# Substitutions in a nanobody against a Fibrella LytTR family protein

The target is a LytTR family transcriptional regulator DNA-binding domain-containing protein from Fibrella, possibly a single domain of it.

Target sequence: MTTASQTAPGPTKIAGTPPQATLQIYQHNMGQQRMPVCELVLLQSNANYTWLVWTNGQRLLMPRTLKYYESKLPTSGFVRLHRNCTVNVQHIKAITRKVRVVEVQLSNGVCLTVARRRWTLVKRQFSQLGIS

Starting nanobody, numbered sequentially along the chain: EVQLVESGGGLVQPGGSLRLSCAASGSLSSNTDSAWYRQAPGKGRELVAGINSNGYTTYADSVKGRFTISRDNAKNTLYLQMNSLRPEDTAVYYCAFYDFPRGYLFYTEYWGQGTLVTVSS

Folding the sequences together gives this model.
């Protein structure tokens, strides 16, 4: 992992995972915690609340909206696949194009679908993150 | 079909304690998360506390340090221990179970009918 910043015209961005990106949550017995963003697989909303789904299979139901948590995440590395679901691109294992949908397979074995008409937007976001 | 039966609500003085119970009957998978919600008169329903199938818990800021969610998996019963009650805790409290047969994304939600908690002197 490398980071670089230049003050000359056209600053250079460093591709890759930001070091020590974390998300602050509260857990009983542990208090306030900063959880590594790299272990967050996906976010799924239900109305005003959000499931945070982690690499170990845990689901945490948080009393905040999906939009709230998206605002706390790095500006890159996450893509909204549905109005109710945002995924960490580091956990995308495969992308398969089918007739009516694109299937996205995650590292935890989950397959998600993206409608063909939404795929144009999602594909653009993937290209900006260096994902085929 | 899953049925949820809540109990333990009532009238209590400020500073008092109550313990709510929610017993689930029927067939739930091993990937079932649970939560307590409340709805005060004239307000929307709000999440109070959640507990996942692994026992990890989350709480709304307004109840941290005063309320404790727990679950007895052998009895399929969800609890909410409410200490240091305040008048603003007055609400109908609802339990919810979320059954994730695949572990995430797709789930069926089940709700109790609610139990009233009134905190007043």
């Amino acid at each position: 992992m490398t980071t670089a910043s230049q003050t000359a015209p056209g600053p250079t961005k460093i591709a890759g995972t930001p070091p020590q990106a974390t998300l602050q949550i509260y857990q009983h017995n542990m208090g306030q915690q900063r959880m590594p963003v790299c272990e967050l697989v996906l976010l799924q909303s239900n109305a005003n609340y959000t499931w945070l789904v982690w690499t170990n299979g845990q689901r945490l139901l948080m009393p905040r909206t999906l939009k709230y948590y998206e605002s706390k995440l790095p500006t890159s590395g996450f893509v909204r696949l549905h109005r109710n679901c945002t995924v960490n691109v580091q956990h995308i294992k495969a992308i398969t194009r089918k007739v009516r949908v694109v299937e996205v397979q995650l590292s935890n074995g989950v397959c998600l679908t993206v409608a063909r008409r939404r795929w144009t937007l999602v594909k653009r976001q993937f290209s900006q993150l260096g994902i085929s | 079909e899953v049925q949820l039966v809540e109990s333990g609500g009532g009238l209590v003085q400020p500073g008092g304690s109550l313990r709510l119970s929610c017993a689930a009957s029927g067939s739930l998978s091993s990937n079932t998360d649970s939560a307590w919600y409340r709805q005060a008169p004239g307000k929307g329903r709000e999440l109070v506390a959640g507990i996942n199938s692994n026992g990890y818990t989350t709480y709304a800021d307004s109840v941290k340090g005063r309320f404790t969610i727990s679950r007895d998996n052998a009895k399929n019963t969800l609890y909410l221990q409410m200490n240091s009650l305040r008048p603003e805790d007055t609400a109908v409290y609802y339990c919810a179970f979320y059954d994730f047969p695949r572990g995430y994304l797709f789930y069926t939600e089940y709700w109790g009918q609610g139990t009233l908690v009134t905190v007043s002197s």

All structures and binding outcomes here are computed, not measured, and may be mistaken.

1. Tyr107Trp lowers predicted affinity. In the starting design, this CDR3 tyrosine only grazes the target's Gln44, Asn46 and Trp51, whereas the larger indole rests against all of them. The added contact brings no benefit, and the contacts alone do not say why. Tyr107 stays.

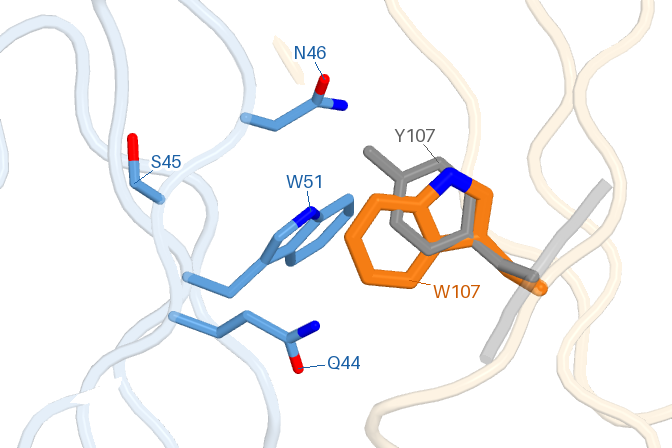
Tyr107Trp near target Gln44, Asn46 and Trp51, with the old side chain gray, the new one orange and target residues blue. These views use one predicted model apiece and draw its polar contacts as dashes; the description keeps to bonds found in a majority of the models.

2. Tyr56Met outperforms the starting design in silico. The CDR2 tyrosine lies against target Gln58, while methionine also reaches Gln27 and Leu60. A flexible, nonpolar chain probably fits among these strand residues better than a rigid ring. Binder Thr58 also picks up target Leu60, and binder Tyr98 picks up Leu61. This mutant becomes the running best.

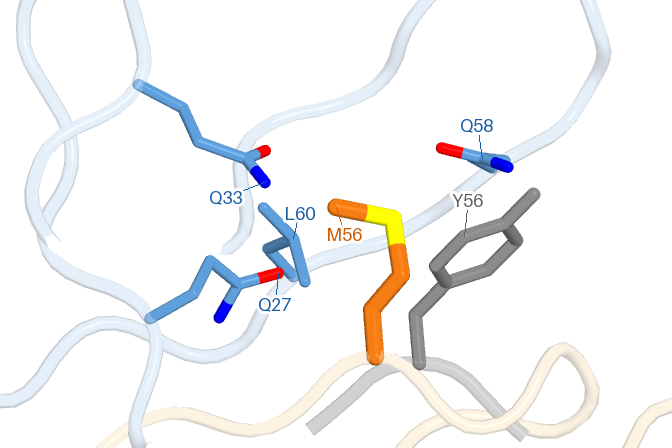
Tyr56Met with target Gln27, Gln33, Gln58 and Leu60.

3. With Thr58Ser/Leu105Ile, predicted affinity rises again, and both substitutions are carried forward. In CDR2, serine keeps threonine's contacts with target Leu60 and Met62 and its hydrogen bond to the Leu61 backbone. In CDR3, isoleucine keeps leucine's backbone bond to target Gln44 and its contacts with Val110 and Leu112. Binder Asn31 gains a hydrogen bond to target Arg59 as binder Gly103 loses one. These small shifts neither explain the gain nor assign it to either substitution.

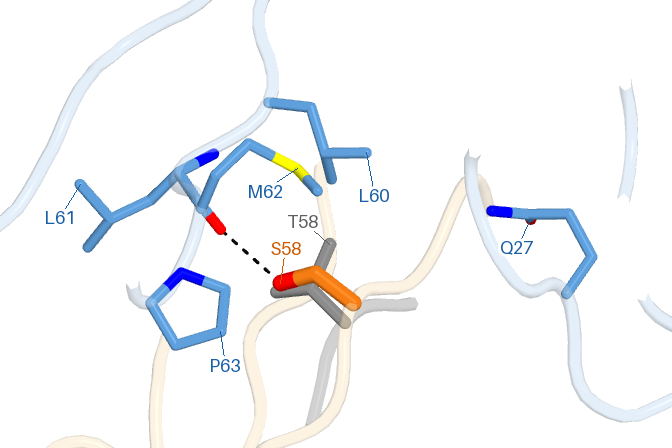
Thr58Ser with target Gln27 and Leu60 through Pro63.

4. Asn52Tyr/Glu109Gly is far less likely to bind than the running best, by the model, which cannot place it reliably. Asn52 in CDR2 had hydrogen-bonded to the backbone of target Arg59, while Glu109 in CDR3 only brushed target Asn46. Replacing a short backbone-binding amide with a bulky ring is the likelier cause, though the pair does not isolate it.

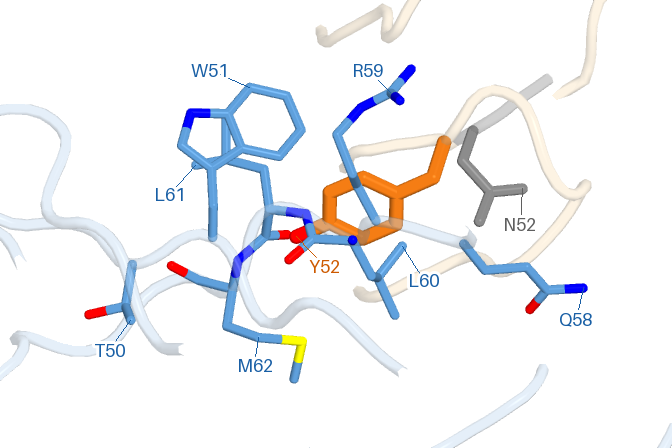
Asn52Tyr overlaid on the earlier design's pose, with target Trp51 and Gln58 through Met62.

5. Predicted affinity falls sharply with Ser58Asp, and no dependable complex emerges. The binder's serine sits against target Leu60 and Met62 and bonds to the Leu61 backbone. A carboxylate would probably be costly to bury there and, unlike a hydroxyl, could not donate a hydrogen bond.

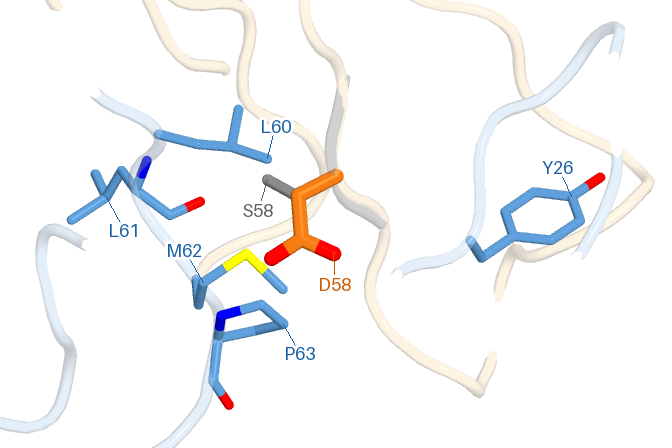
Ser58Asp overlaid on the earlier design's pose, with target Tyr26 and Leu60 through Pro63.

6. Tyr98Ile underperforms the running best by a wide margin in silico, leaving the binding mode uncertain. The CDR3 tyrosine lies against target Trp51 and Leu61. Isoleucine is hydrophobic too, but presumably lacks the reach and flat face to cover this patch.

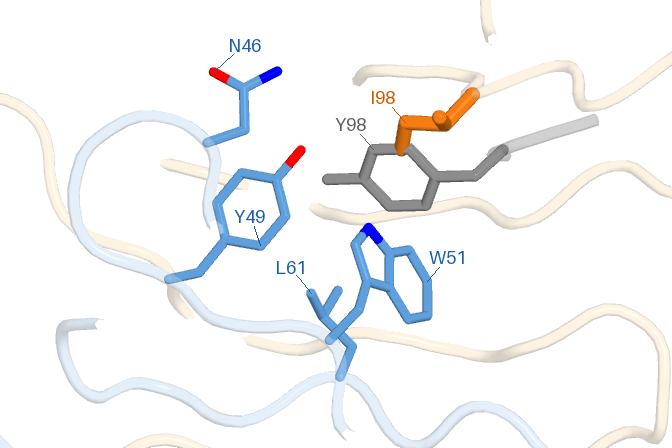
Tyr98Ile with target Asn46, Tyr49, Trp51 and Leu61.

7. Phe100Ala also brings a steep fall in predicted affinity, with no trustworthy placement on the target. This CDR3 ring contacts target Trp51 and Arg59, partners that suit aromatic packing and cation–π interaction, respectively. A methyl group can supply neither.

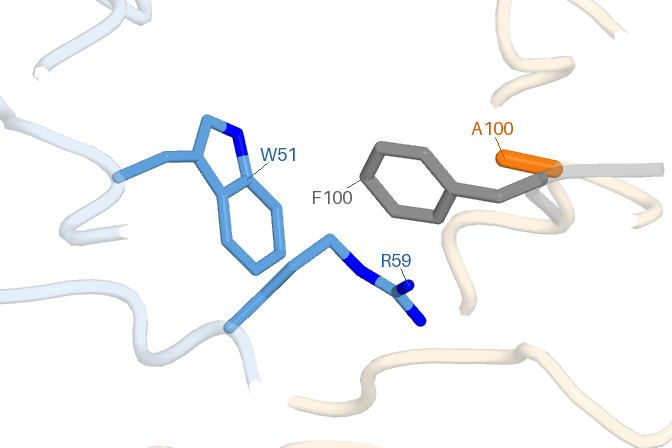
Phe100Ala overlaid on the earlier design's pose, with target Trp51 and Arg59.

8. Thr57Ala/Tyr104Ser is more likely to bind, by the model, and becomes the running best. In CDR2, alanine gives up threonine's side-chain hydrogen bond to target Gln27 but keeps the backbone one. In CDR3, Tyr104 had touched target Val53, Gly57, Arg59, Asn108 and Val110, whereas serine makes no lasting contact. Binder Met56 now reaches target Ile25. Trimming these side chains may let CDR2 seat better, but neither substitution can be credited alone.

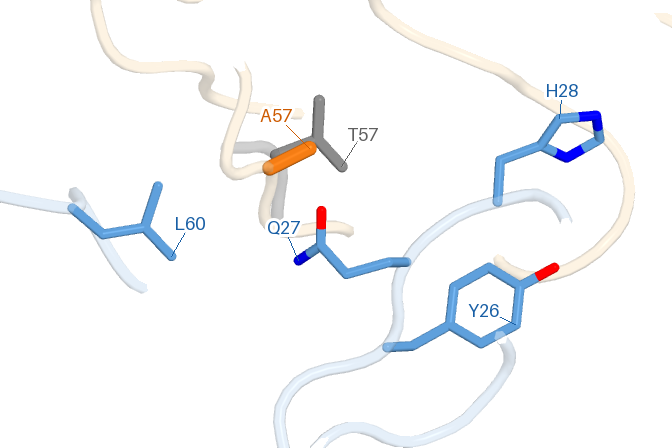
Thr57Ala with target Tyr26, Gln27, His28 and Leu60.

9. For Asp33Arg/Phe100Ile, predicted affinity falls heavily and the model finds no convincing arrangement. Asp33 in CDR1 had rested against target Trp51 and formed a salt bridge with Arg59. Arginine puts like charges together, while isoleucine removes the ring serving the same target residues. Either could account for the loss.

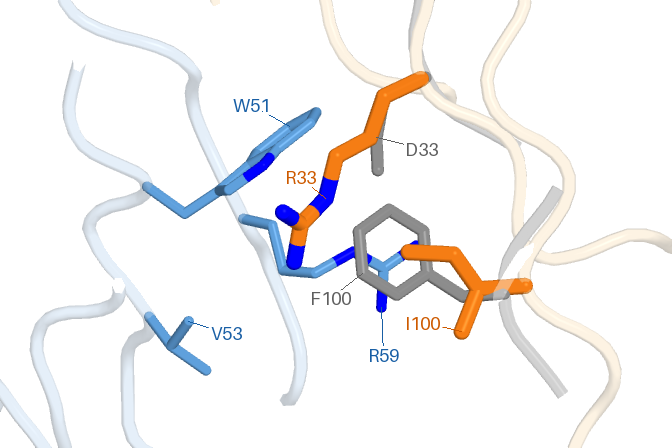
Asp33Arg/Phe100Ile overlaid on the earlier design's pose, with target Trp51, Val53 and Arg59.

10. Asp33Glu/Phe100Leu likewise underperforms badly in silico, without a reliable complex. Preserving the negative charge and a hydrophobic side chain is not enough beside target Arg59 and Trp51. Glutamate may be too long for the salt bridge, or the missing ring may be the whole problem.

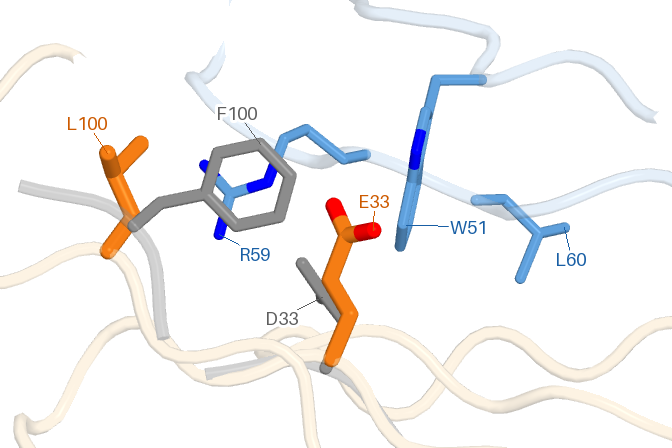
Asp33Glu/Phe100Leu overlaid on the earlier design's pose, with target Trp51, Arg59 and Leu60.

11. Gly103Leu leaves predicted affinity essentially unchanged. The CDR3 glycine skims target Gly109, Val110 and Cys111, and leucine settles against Gly109. The position seems to have room for a side chain but little to gain from this one, so the running best keeps glycine.

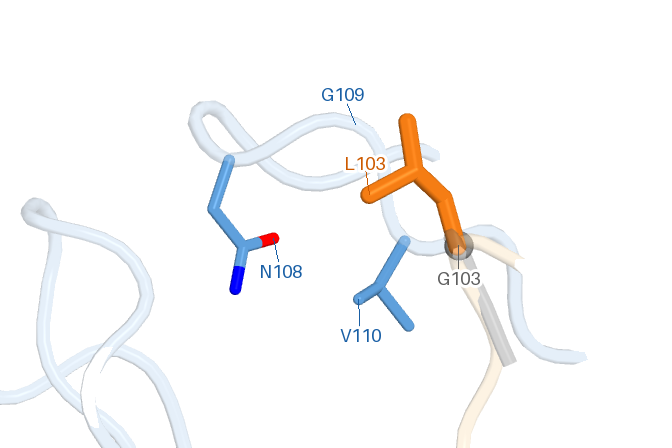
Gly103Leu with target Asn108, Gly109 and Val110.

12. Ile105Leu, a return to the original residue, performs about as well in silico as the running best. Leucine loses some packing against target Gln44 but retains the backbone bond to it and the contacts with Val110 and Leu112. Either isomer appears to suit this patch, hinting that Ser58 mattered more in mutant 3. Ile105 stays.

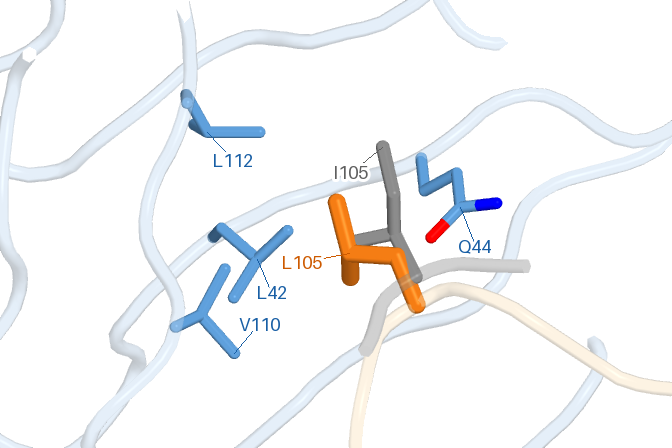
Ile105Leu with target Leu42, Gln44, Val110 and Leu112.

13. Asn52Gln makes binding much less likely, by the model. Glutamine still hydrogen-bonds to the target's Arg59 backbone and adds packing against Gln58 and Arg59. However, binder Asn54 loses target Gln58, and binder Met56 trades Ile25 and Met35 for Gln27. The extra methylene seems to preserve the bond at the cost of displacing the rest of CDR2.

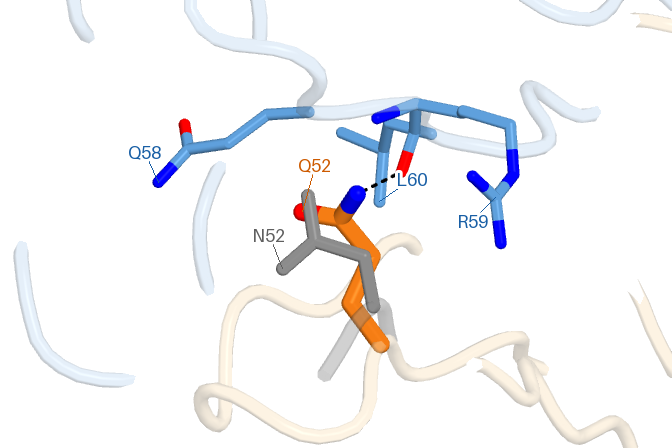
Asn52Gln with target Gln58, Arg59 and Leu60.

14. Predicted affinity also falls a long way with Asn52Thr. Threonine touches target Arg59 and Leu60 but makes no bond to the Arg59 backbone. Neighboring contacts rearrange, and framework Leu47 loses its backbone bond to target Tyr49. Taken with the glutamine result, this suggests that the site needs both asparagine's amide and its length.

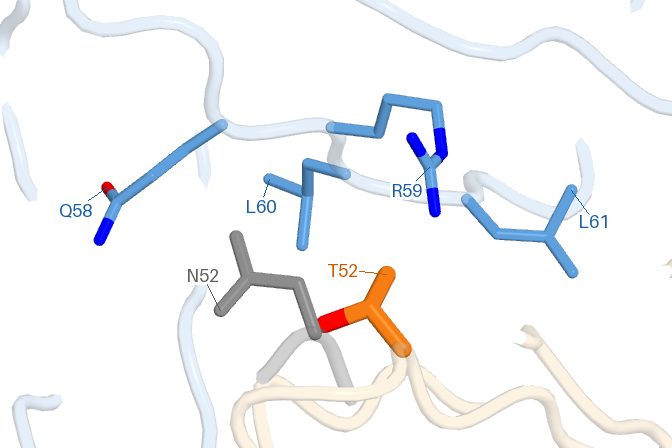
Asn52Thr with target Gln58 through Leu61.

15. Ala57Thr/Ser58Asn substantially underperforms the running best in silico. Position 57 loses its backbone bond to target Gln27. Asn58 touches target Leu60, Met62 and Pro63 but lacks serine's bond to the Leu61 backbone, and binder Met56 slips off Ile25 and Met35. Since earlier designs tolerated Thr57, asparagine is the stronger suspect, although it is not tested alone.

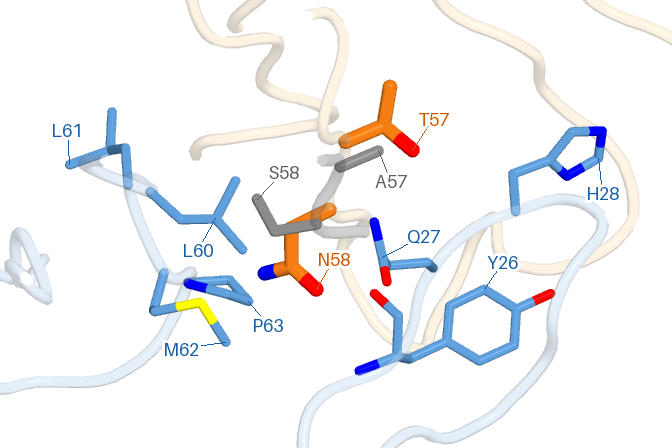
Ala57Thr/Ser58Asn with target Tyr26 through His28 and Leu60 through Pro63.

16. Phe100Asp/Tyr107Glu produces a large fall in predicted affinity. Asp100 forms a salt bridge with target Arg59 but leaves Trp51. Tyr107, which in the running best hydrogen-bonds to target Asn46 and leans on Trp51, gives way to a glutamate with no persistent contact. Binder Ile105 shifts toward Trp51 and Val53, losing its Gln44 backbone bond and Leu112. The new ion pair apparently cannot make up for removing both rings.

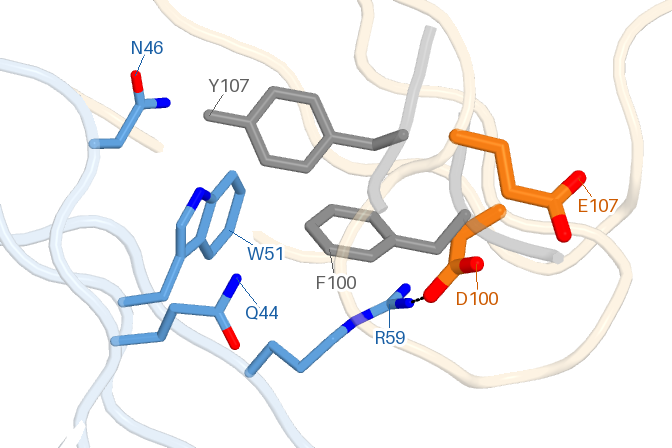
Phe100Asp/Tyr107Glu with target Gln44, Asn46, Trp51 and Arg59.

17. Phe100Val is less likely to bind, by the model, though the drop is milder than with alanine. Valine still touches target Arg59 but no longer reaches Trp51. Binder Asn31 loses its bond to Arg59, and CDR2 makes new backbone bonds along target Tyr26 to His28. The loss again points to a need for the ring, and Phe100 stays.

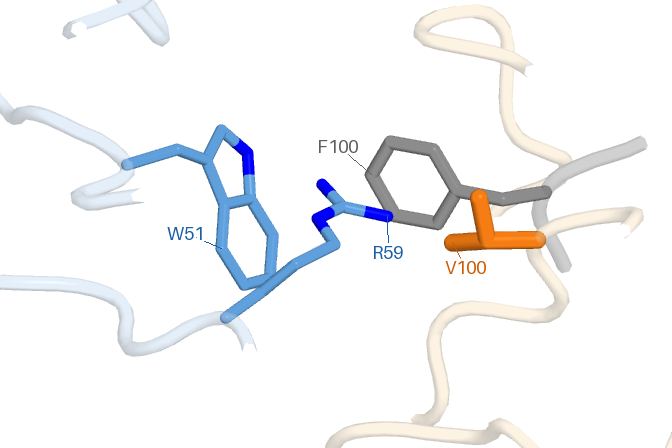
Phe100Val with target Trp51 and Arg59.

The overall best is mutant 8, which carries Tyr56Met/Thr57Ala/Thr58Ser/Tyr104Ser/Leu105Ile. It far outperforms the starting nanobody in silico, and its interface is modelled with confidence.

Final sequence: EVQLVESGGGLVQPGGSLRLSCAASGSLSSNTDSAWYRQAPGKGRELVAGINSNGMASYADSVKGRFTISRDNAKNTLYLQMNSLRPEDTAVYYCAFYDFPRGSIFYTEYWGQGTLVTVSS

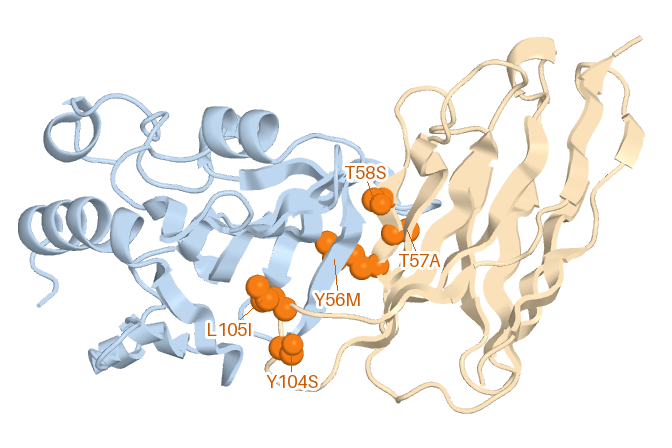
The final complex, with the target pale blue, the binder pale orange and the side chains that differ from the start as orange spheres.

Against this target, the predictions favor aromatic cover for Trp51, supplied by the binder's Tyr98, Phe100 and Tyr107. Target Arg59 is met by Phe100, a salt bridge from Asp33 and a hydrogen bond from Asn31, although Asp33 is never varied alone.

Along the target's Arg59 to Met62 strand, they favor compact polar side chains that bond to the backbone: asparagine at binder position 52, and serine or threonine at 58. Flexible Met56 suits the hydrophobic patch of target Ile25, Met35, Trp54 and Leu60, while isoleucine or leucine at 105 suits Val110 and Leu112. Small residues at 57 and 104 are favored as a pair. Framework contacts, including Leu47 against target Tyr49 and Asp61 with target Arg64, persist in the final design but are untested.

The predictions argue against replacing the rings at binder positions 98 and 100, enlarging Tyr107 to tryptophan, changing Asn52 or putting a negative charge at 58. Extra contact is no guarantee of a predicted gain, especially when it disturbs the way CDR2 lies against the target.